Engineer: The target is a CARD domain-containing protein from Conger conger.

Target sequence: MAQHFIDRHRTALIQRVCDVTAILDRLLECGVVTQSGYDEIQAGNTKQDKMRKLLSGPIHSGGEIAKDALLEILQAQEPFLVEDLKPHKG

Starting nanobody, numbered sequentially along the chain: QVQLVESGGGLVQAGGSLRLSCAASGSIASINSMGWYRQAPGKERELVAAIADNGRTGYADSVKGRFTISRDNAKNTVYLQMNSLKPEDTAVYYCNFIVLTIRGRRLEFEEYWGKGTPVTVSS

A model of the two together, with the target as the first chain:
Amino acid sequence: MAQHFIDRHRTALIQRVCDVTAILDRLLECGVVTQSGYDEIQAGNTKQDKMRKLLSGPIHSGGEIAKDALLEILQAQEPFLVEDLKPHKG
Amino acid sequence: QVQLVESGGGLVQAGGSLRLSCAASGSIASINSMGWYRQAPGKERELVAAIADNGRTGYADSVKGRFTISRDNAKNTVYLQMNSLKPEDTAVYYCNFIVLTIRGRRLEFEEYWGKGTPVTVSS
């Protein structure tokens, strides 16, 4: 069974996402992250800690819908990261 | 219906410059990301440059220092200034707009592509 892009690239997302706050704002607006979850994640000490909390918390618990939303946000906000992680055809 | 219209392509000698423009025709919601892709014959389309709604930019390694992306939100227009052009930059250049809209608690993702503008860099 193929893994979701978010699951397959967990480590790269933790290490390379630059603007976690912008991602969280969008996820709060669409309801993937609650206000209390947003506040807990923003309390993280580093970008990496925030991404770990995001991925292990609301993205994990929200299943495929949450993962799809995160991927769409990343395509808009981190297009080079997403493009670099996609497999090449030929 | 929204269509993206590219302009500014053409034939230029190596070392020259071109400025590409791409504008949305029609009514479009606030644009989250604008970008330029290129595709040379027989190759996969590649992301060249992108600019987010907060002004943050990114570039492919092959064009860093030579290309500059900018946007004009009032005109829903993206620009690509291409300097020190090389024959390797020869390709069809496509603009791409991404719109994220939230309706209720649903994220709607819309992606728009231009038809492409050819750029040829002669040696």

Analyst: Every structure and change in binding discussed here is computed, not measured.

Engineer: Say we put Ser33→Met into the binder. Is the prediction a gain, a loss or no real change in binding?

Analyst: A predicted gain. In CDR1, serine rests against the target's Ala76, while methionine keeps that contact and extends to Pro79. A longer, nonpolar side chain probably covers this hydrophobic patch better. This mutant becomes the template, the best design so far, on which further changes are made.

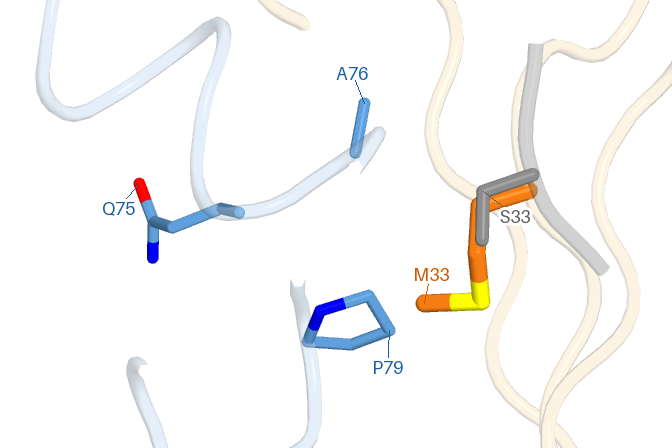
Ser33→Met beside the target's Gln75, Ala76 and Pro79, with the old side chain gray, the new one orange and target residues blue. Here and below, any dashes link polar atoms that lie close in one sampled model; the description keeps to bonds found in a majority of the models.

Engineer: Is the Gly58→Val mutant predicted to be the better binder?

Analyst: No, predicted far worse. This CDR2 glycine only grazes the target's Phe80, and valine packs against it, but binder Leu100 loses the target's Glu72. The contacts hardly explain so large a drop; a branched residue may strain a backbone that suits glycine. Gly58 stays.

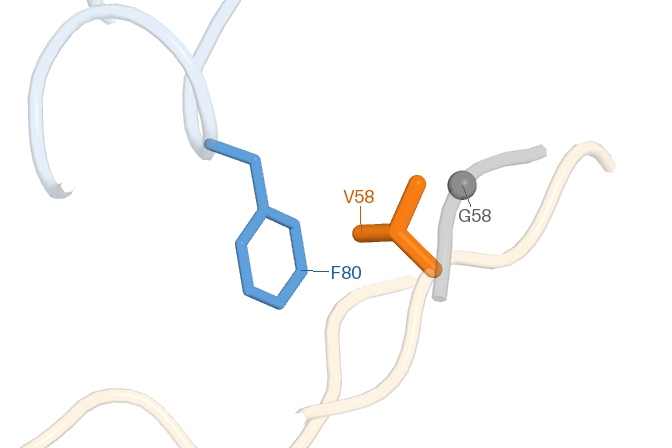
Gly58→Val with the target's Phe80.

Engineer: With Leu100→Val, would the binder be expected to hold the target more firmly?

Analyst: No, less firmly in the prediction. This CDR3 leucine lies against Glu72, Ile73 and Ala76 on a target helix. Valine loses Ile73 and merely brushes Arg26, Glu72 and Ala76. It is hydrophobic too, but apparently too short to fill the space, so the template keeps leucine.

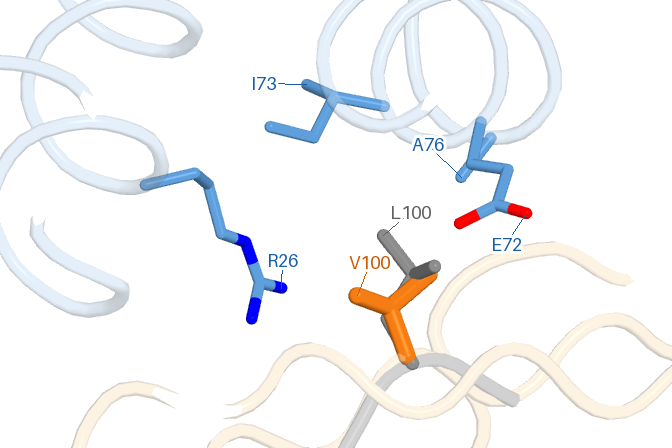
Leu100→Val with the target's Arg26, Glu72, Ile73 and Ala76.

Engineer: Is Phe109→Val likely to make the binder stickier?

Analyst: No, it is predicted to be less sticky. The CDR3 phenylalanine spans the target's Glu72 and Gln75, whereas valine reaches only Glu72. Binder Ile98 also loses Gln75, and new CDR2 contacts with the target's Cys18 and Asp19 do not make up the difference. Reach seems to matter here, and the change is dropped.

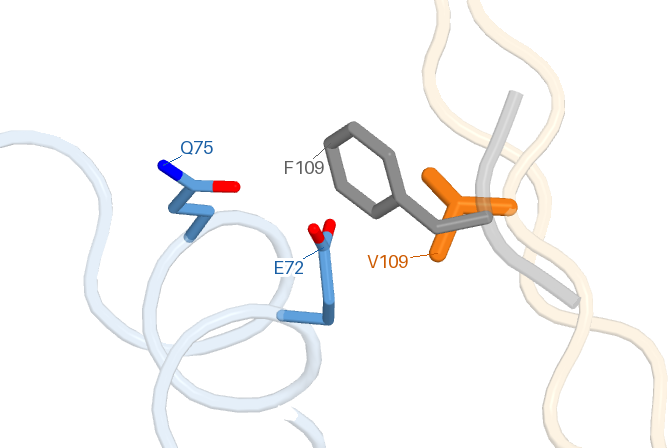
Phe109→Val with the target's Glu72 and Gln75.

Engineer: How does Asp53→Gln + Arg106→Ile alter the way the binder recognises the target?

Analyst: Predicted recognition worsens. In the template, Asp53 in CDR2 lightly touches the target's Arg26, and Arg106 in CDR3 skims its Cys30. Neither replacement makes a lasting contact. Removing a negative charge near Arg26 could cost some attraction, but the two effects cannot be separated. Neither change is kept.

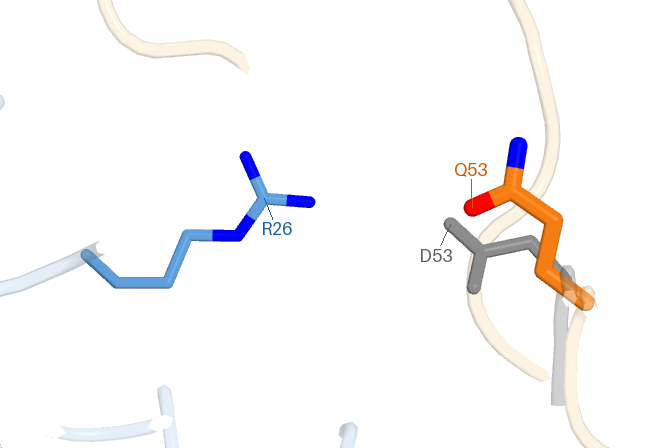
Asp53→Gln with the target's Arg26.

Engineer: Suppose we introduce Asn32→Trp. Gain, loss or no real change?

Analyst: A large predicted loss. The CDR1 asparagine sits at the fringe of the target's Arg26 and Ala76. With tryptophan, the binder has no reliable modelled placement, so its contacts cannot be read. The bulky ring may simply not fit, and Asn32 stays.

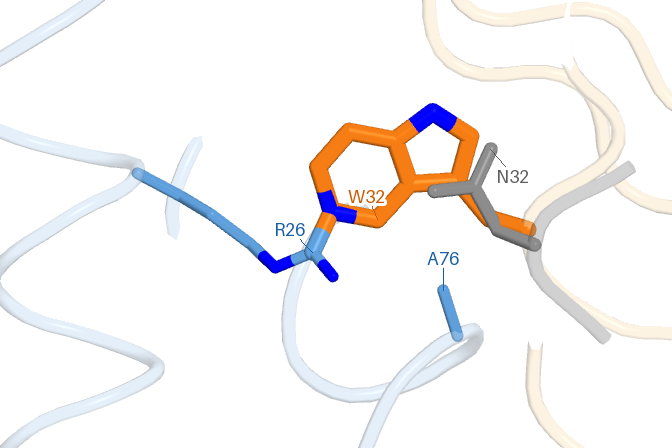
Asn32→Trp with the target's Arg26 and Ala76.

Engineer: Does Gly104→Asn give a better binder in the predictions?

Analyst: No, predicted comparable. This CDR3 glycine scarcely meets the target's Glu29, and asparagine finds no steady partner. With little contact to lose and none gained, the position seems to tolerate a polar side chain without benefiting. The template is unchanged.

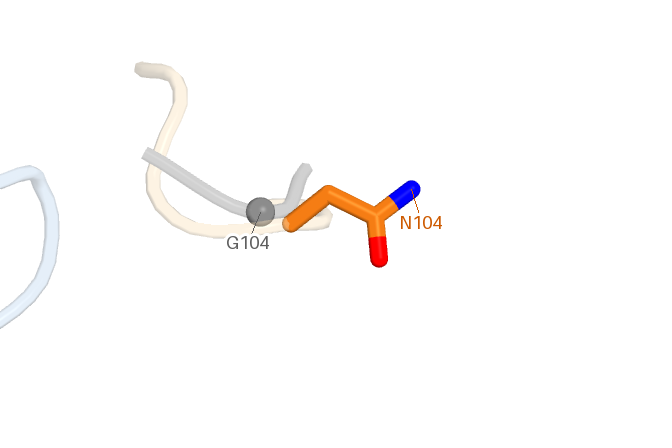
Gly104→Asn, with no target residue close enough to be drawn.

Engineer: Would Asn32→Trp + Tyr59→Met give a firmer hold on the target?

Analyst: No, a far weaker one is predicted. The template's Asn32 brushes the target's Arg26 and Ala76, and Tyr59 in CDR2 brushes its Phe80. The mutant's position on the target is again uncertain. Tryptophan alone already has this effect, so methionine offers no rescue, and its own influence is unknown. Both are discarded.

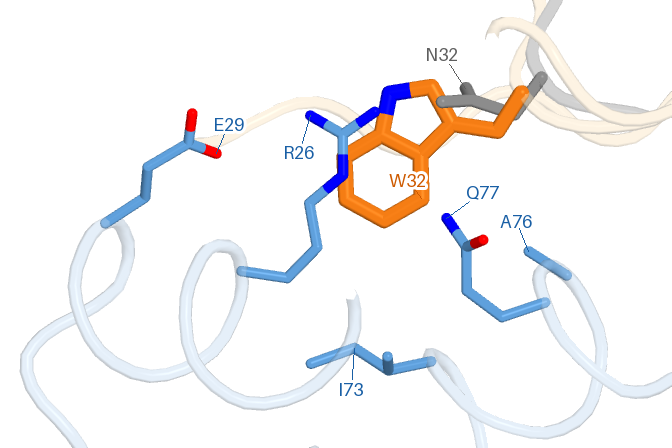
Asn32→Trp with the target's Arg26, Glu29, Ile73, Ala76 and Gln77.

Engineer: Should we expect Gly104→Pro + Phe109→Arg to make the binder stickier?

Analyst: Yes, predicted stickier. Where phenylalanine only packed, Arg109 forms a salt bridge with the target's Glu72 and both hydrogen-bonds to and leans on Gln75. Its length and positive charge suit that polar pair. Position 104 trades a faint touch on the target's Glu29 for one on Cys30, and binder Arg105 gains a backbone-to-backbone hydrogen bond with Cys30, perhaps because proline stiffens the loop. A few contacts elsewhere disappear. Neither change can take sole credit, and both enter the template.

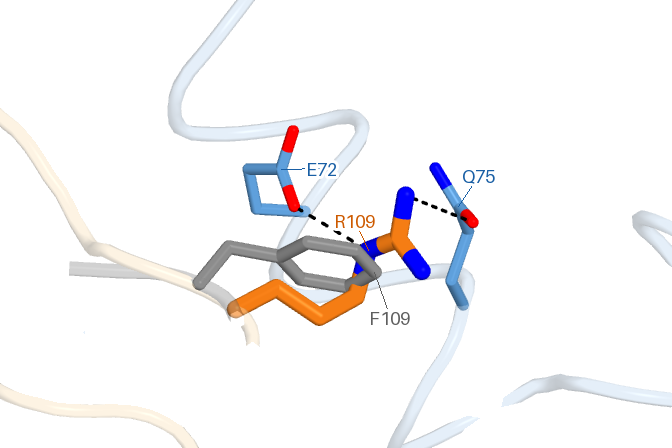
Phe109→Arg with the target's Glu72 and Gln75.

Engineer: What does Asn32→Asp do to recognition of the target?

Analyst: Predicted recognition is essentially unchanged. Aspartate, similar in size to asparagine, turns a glancing contact with the target's Arg26 into a salt bridge. The cost of stripping water from the charges may cancel the benefit. The template retains Asn32.

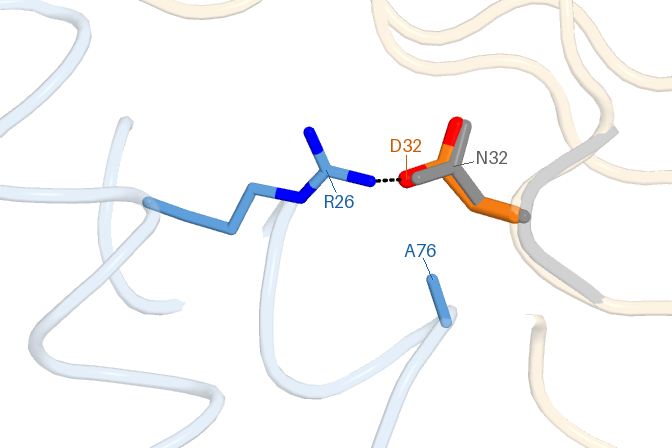
Asn32→Asp with the target's Arg26 and Ala76.

Engineer: Say the binder carries Arg103→Tyr + Arg109→Gln. Gain, loss or no real change?

Analyst: A large loss is predicted. Gln109 keeps the hydrogen bond and packing with the target's Gln75 but gives up the salt bridge to Glu72. Position 103 in CDR3 hardly touches the target's Cys30 with either residue. The missing bridge is a plausible cause, though the pair also removes another positive charge, and tyrosine may contribute. Both arginines stay.

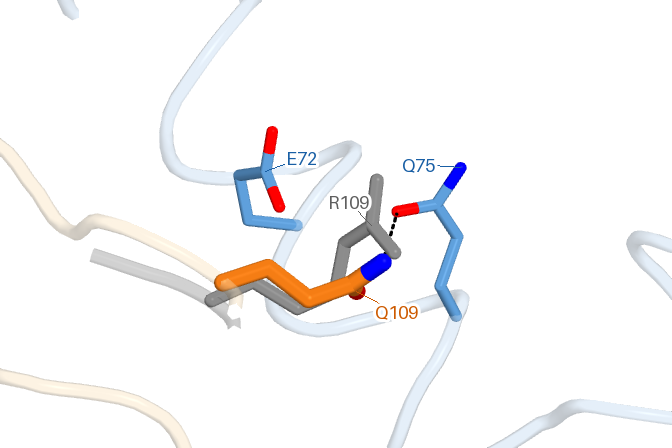
Arg109→Gln with the target's Glu72 and Gln75.

Engineer: Is the Arg56→Lys + Ile98→Thr mutant predicted to bind better?

Analyst: No, predicted much worse. Arg56 in CDR2 packs against the target's Asp19, hydrogen-bonds to the Gln77 backbone and forms a salt bridge with Glu78. Lysine keeps the charge but manages only a faint touch on Asp19. In CDR3, Thr98 still meets the target's Ala76, though with a smaller, more polar side chain than isoleucine. Either change could be responsible, and neither is carried forward.

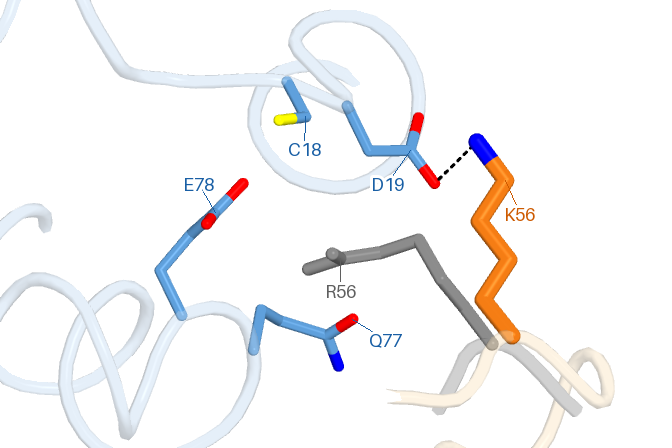
Arg56→Lys with the target's Cys18, Asp19, Gln77 and Glu78.

Engineer: With Arg56→His, would the binder hold on more firmly?

Analyst: No, about as firmly as before in the prediction. Histidine loses the links to the target's Gln77 and Glu78, but packs against Asp19 and hydrogen-bonds to it, which may compensate. So the Glu78 salt bridge looks dispensable, and its loss alone is unlikely to explain the lysine-threonine result. Arg56 remains in the template.

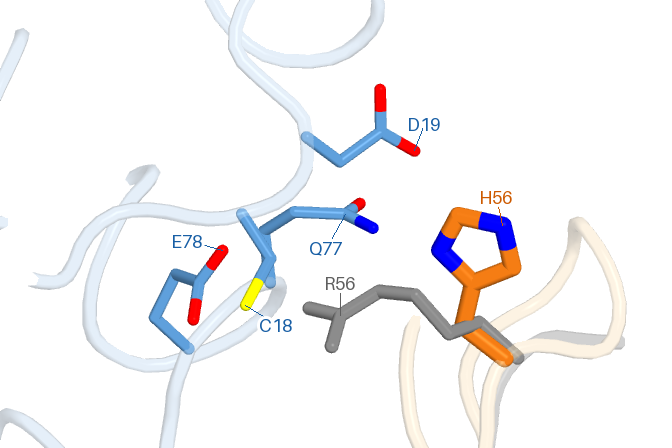
Arg56→His with the target's Cys18, Asp19, Gln77 and Glu78.

Engineer: Is Ala52→Val likely to make the binder stickier?

Analyst: Yes, stickier by prediction. This CDR2 alanine only just reaches the target's Gln77, while valine packs against both Gln77 and Pro79. Binder Ala50 also settles onto Pro79, and framework residues Glu44 and Leu47 gain contacts with the target's His88 and Glu83, respectively, although binder Arg56 slips off Asp19. A little more nonpolar bulk probably fills a gap. Val52 joins the template.

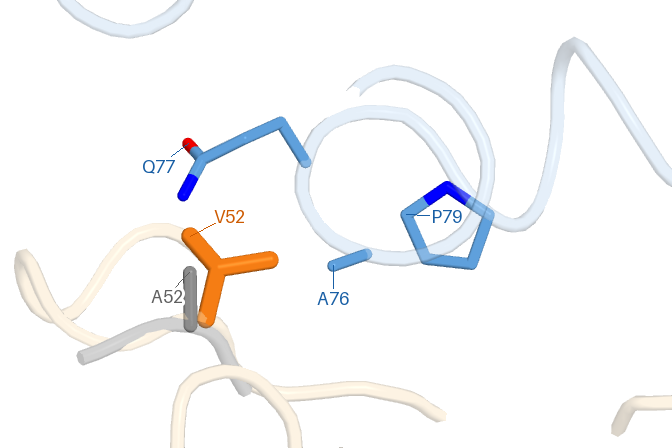
Ala52→Val with the target's Ala76, Gln77 and Pro79.

Engineer: How does Leu107→Trp affect recognition?

Analyst: Predicted recognition worsens sharply. This CDR3 leucine nestles against the target's Cys30, Ala69 and Ile73. Tryptophan keeps Cys30 and Ala69 and adds Ile65 and Glu72, but loses Ile73. The framework contacts that came with Val52 also vanish, suggesting that the large ring shifts the binder out of its seat. Leu107 stays.

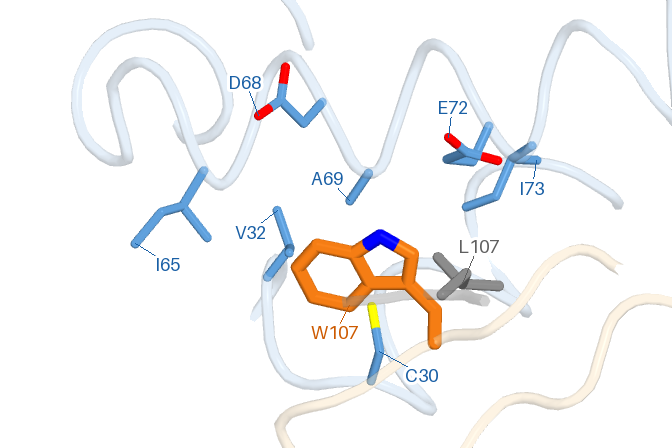
Leu107→Trp among the target's Cys30, Val32, Ile65, Ala69, Glu72 and Ile73.

Engineer: Suppose we make Arg103→Tyr + Arg106→Ile. Gain, loss or no real change?

Analyst: A predicted loss. Both CDR3 arginines skim the target's Cys30, and Arg106 also skims Ala69. Their replacements stay just as peripheral, while binder Leu107 trades the target's Ala69 for Glu72. These small shifts give no clear explanation. Losing positive charge near the target's Glu29 and Glu72 might matter, but neither change is seen alone. The template stands.

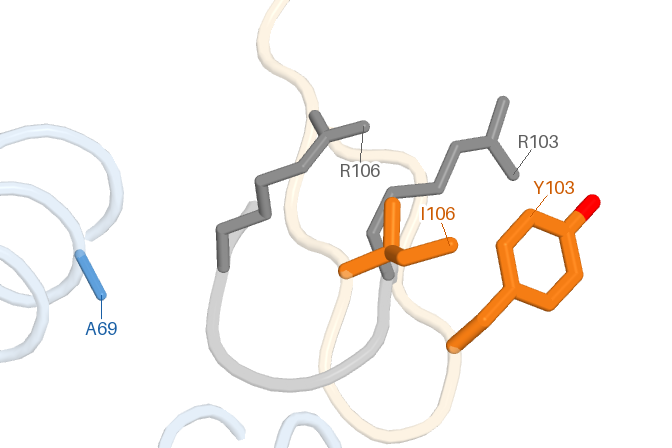
Arg103→Tyr + Arg106→Ile with the target's Ala69.

Engineer: Which design comes out best overall?

Analyst: The one carrying Ser33→Met + Ala52→Val + Gly104→Pro + Phe109→Arg. It is predicted to bind far better than the starting nanobody, with a confidently modelled interface.

Final sequence: QVQLVESGGGLVQAGGSLRLSCAASGSIASINMMGWYRQAPGKERELVAAIVDNGRTGYADSVKGRFTISRDNAKNTVYLQMNSLKPEDTAVYYCNFIVLTIRPRRLEREEYWGKGTPVTVSS

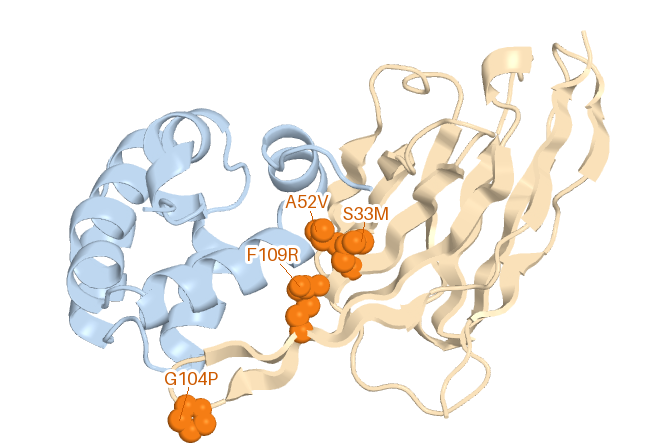
The whole final complex, with the target pale blue, the binder pale orange and side chains that differ from the start as orange spheres.

Engineer: What does this target want from a binder?

Analyst: The predictions favor well-fitted nonpolar side chains over the target's Ala76, Gln77, Pro79 and Phe80. Binder Met33 and Val52 each improve that coverage, alongside Leu47, Ala50, Ile98 and Leu100. Binder Leu107 suits the patch formed by the target's Cys30, Ala69 and Ile73, with binder Ile102 nearby on Glu29 and Cys30.

Around this core, they favor complementary polar groups. Binder Arg109 meets the target's Glu72 and Gln75, its gain coming together with Pro104, and binder Asp53 pairs with the target's Arg26. At binder position 56, arginine or histidine serves near the target's Asp19.

On the binder, the predictions argue against tryptophan at 32 or 107, valine in place of Gly58, and shortening 100 or 109 to valine. Paired changes that remove CDR3 arginines also fare poorly, though the blame cannot be divided. An added contact or salt bridge is no guarantee of a predicted gain: the side chain must also fit without disturbing the rest of the interface.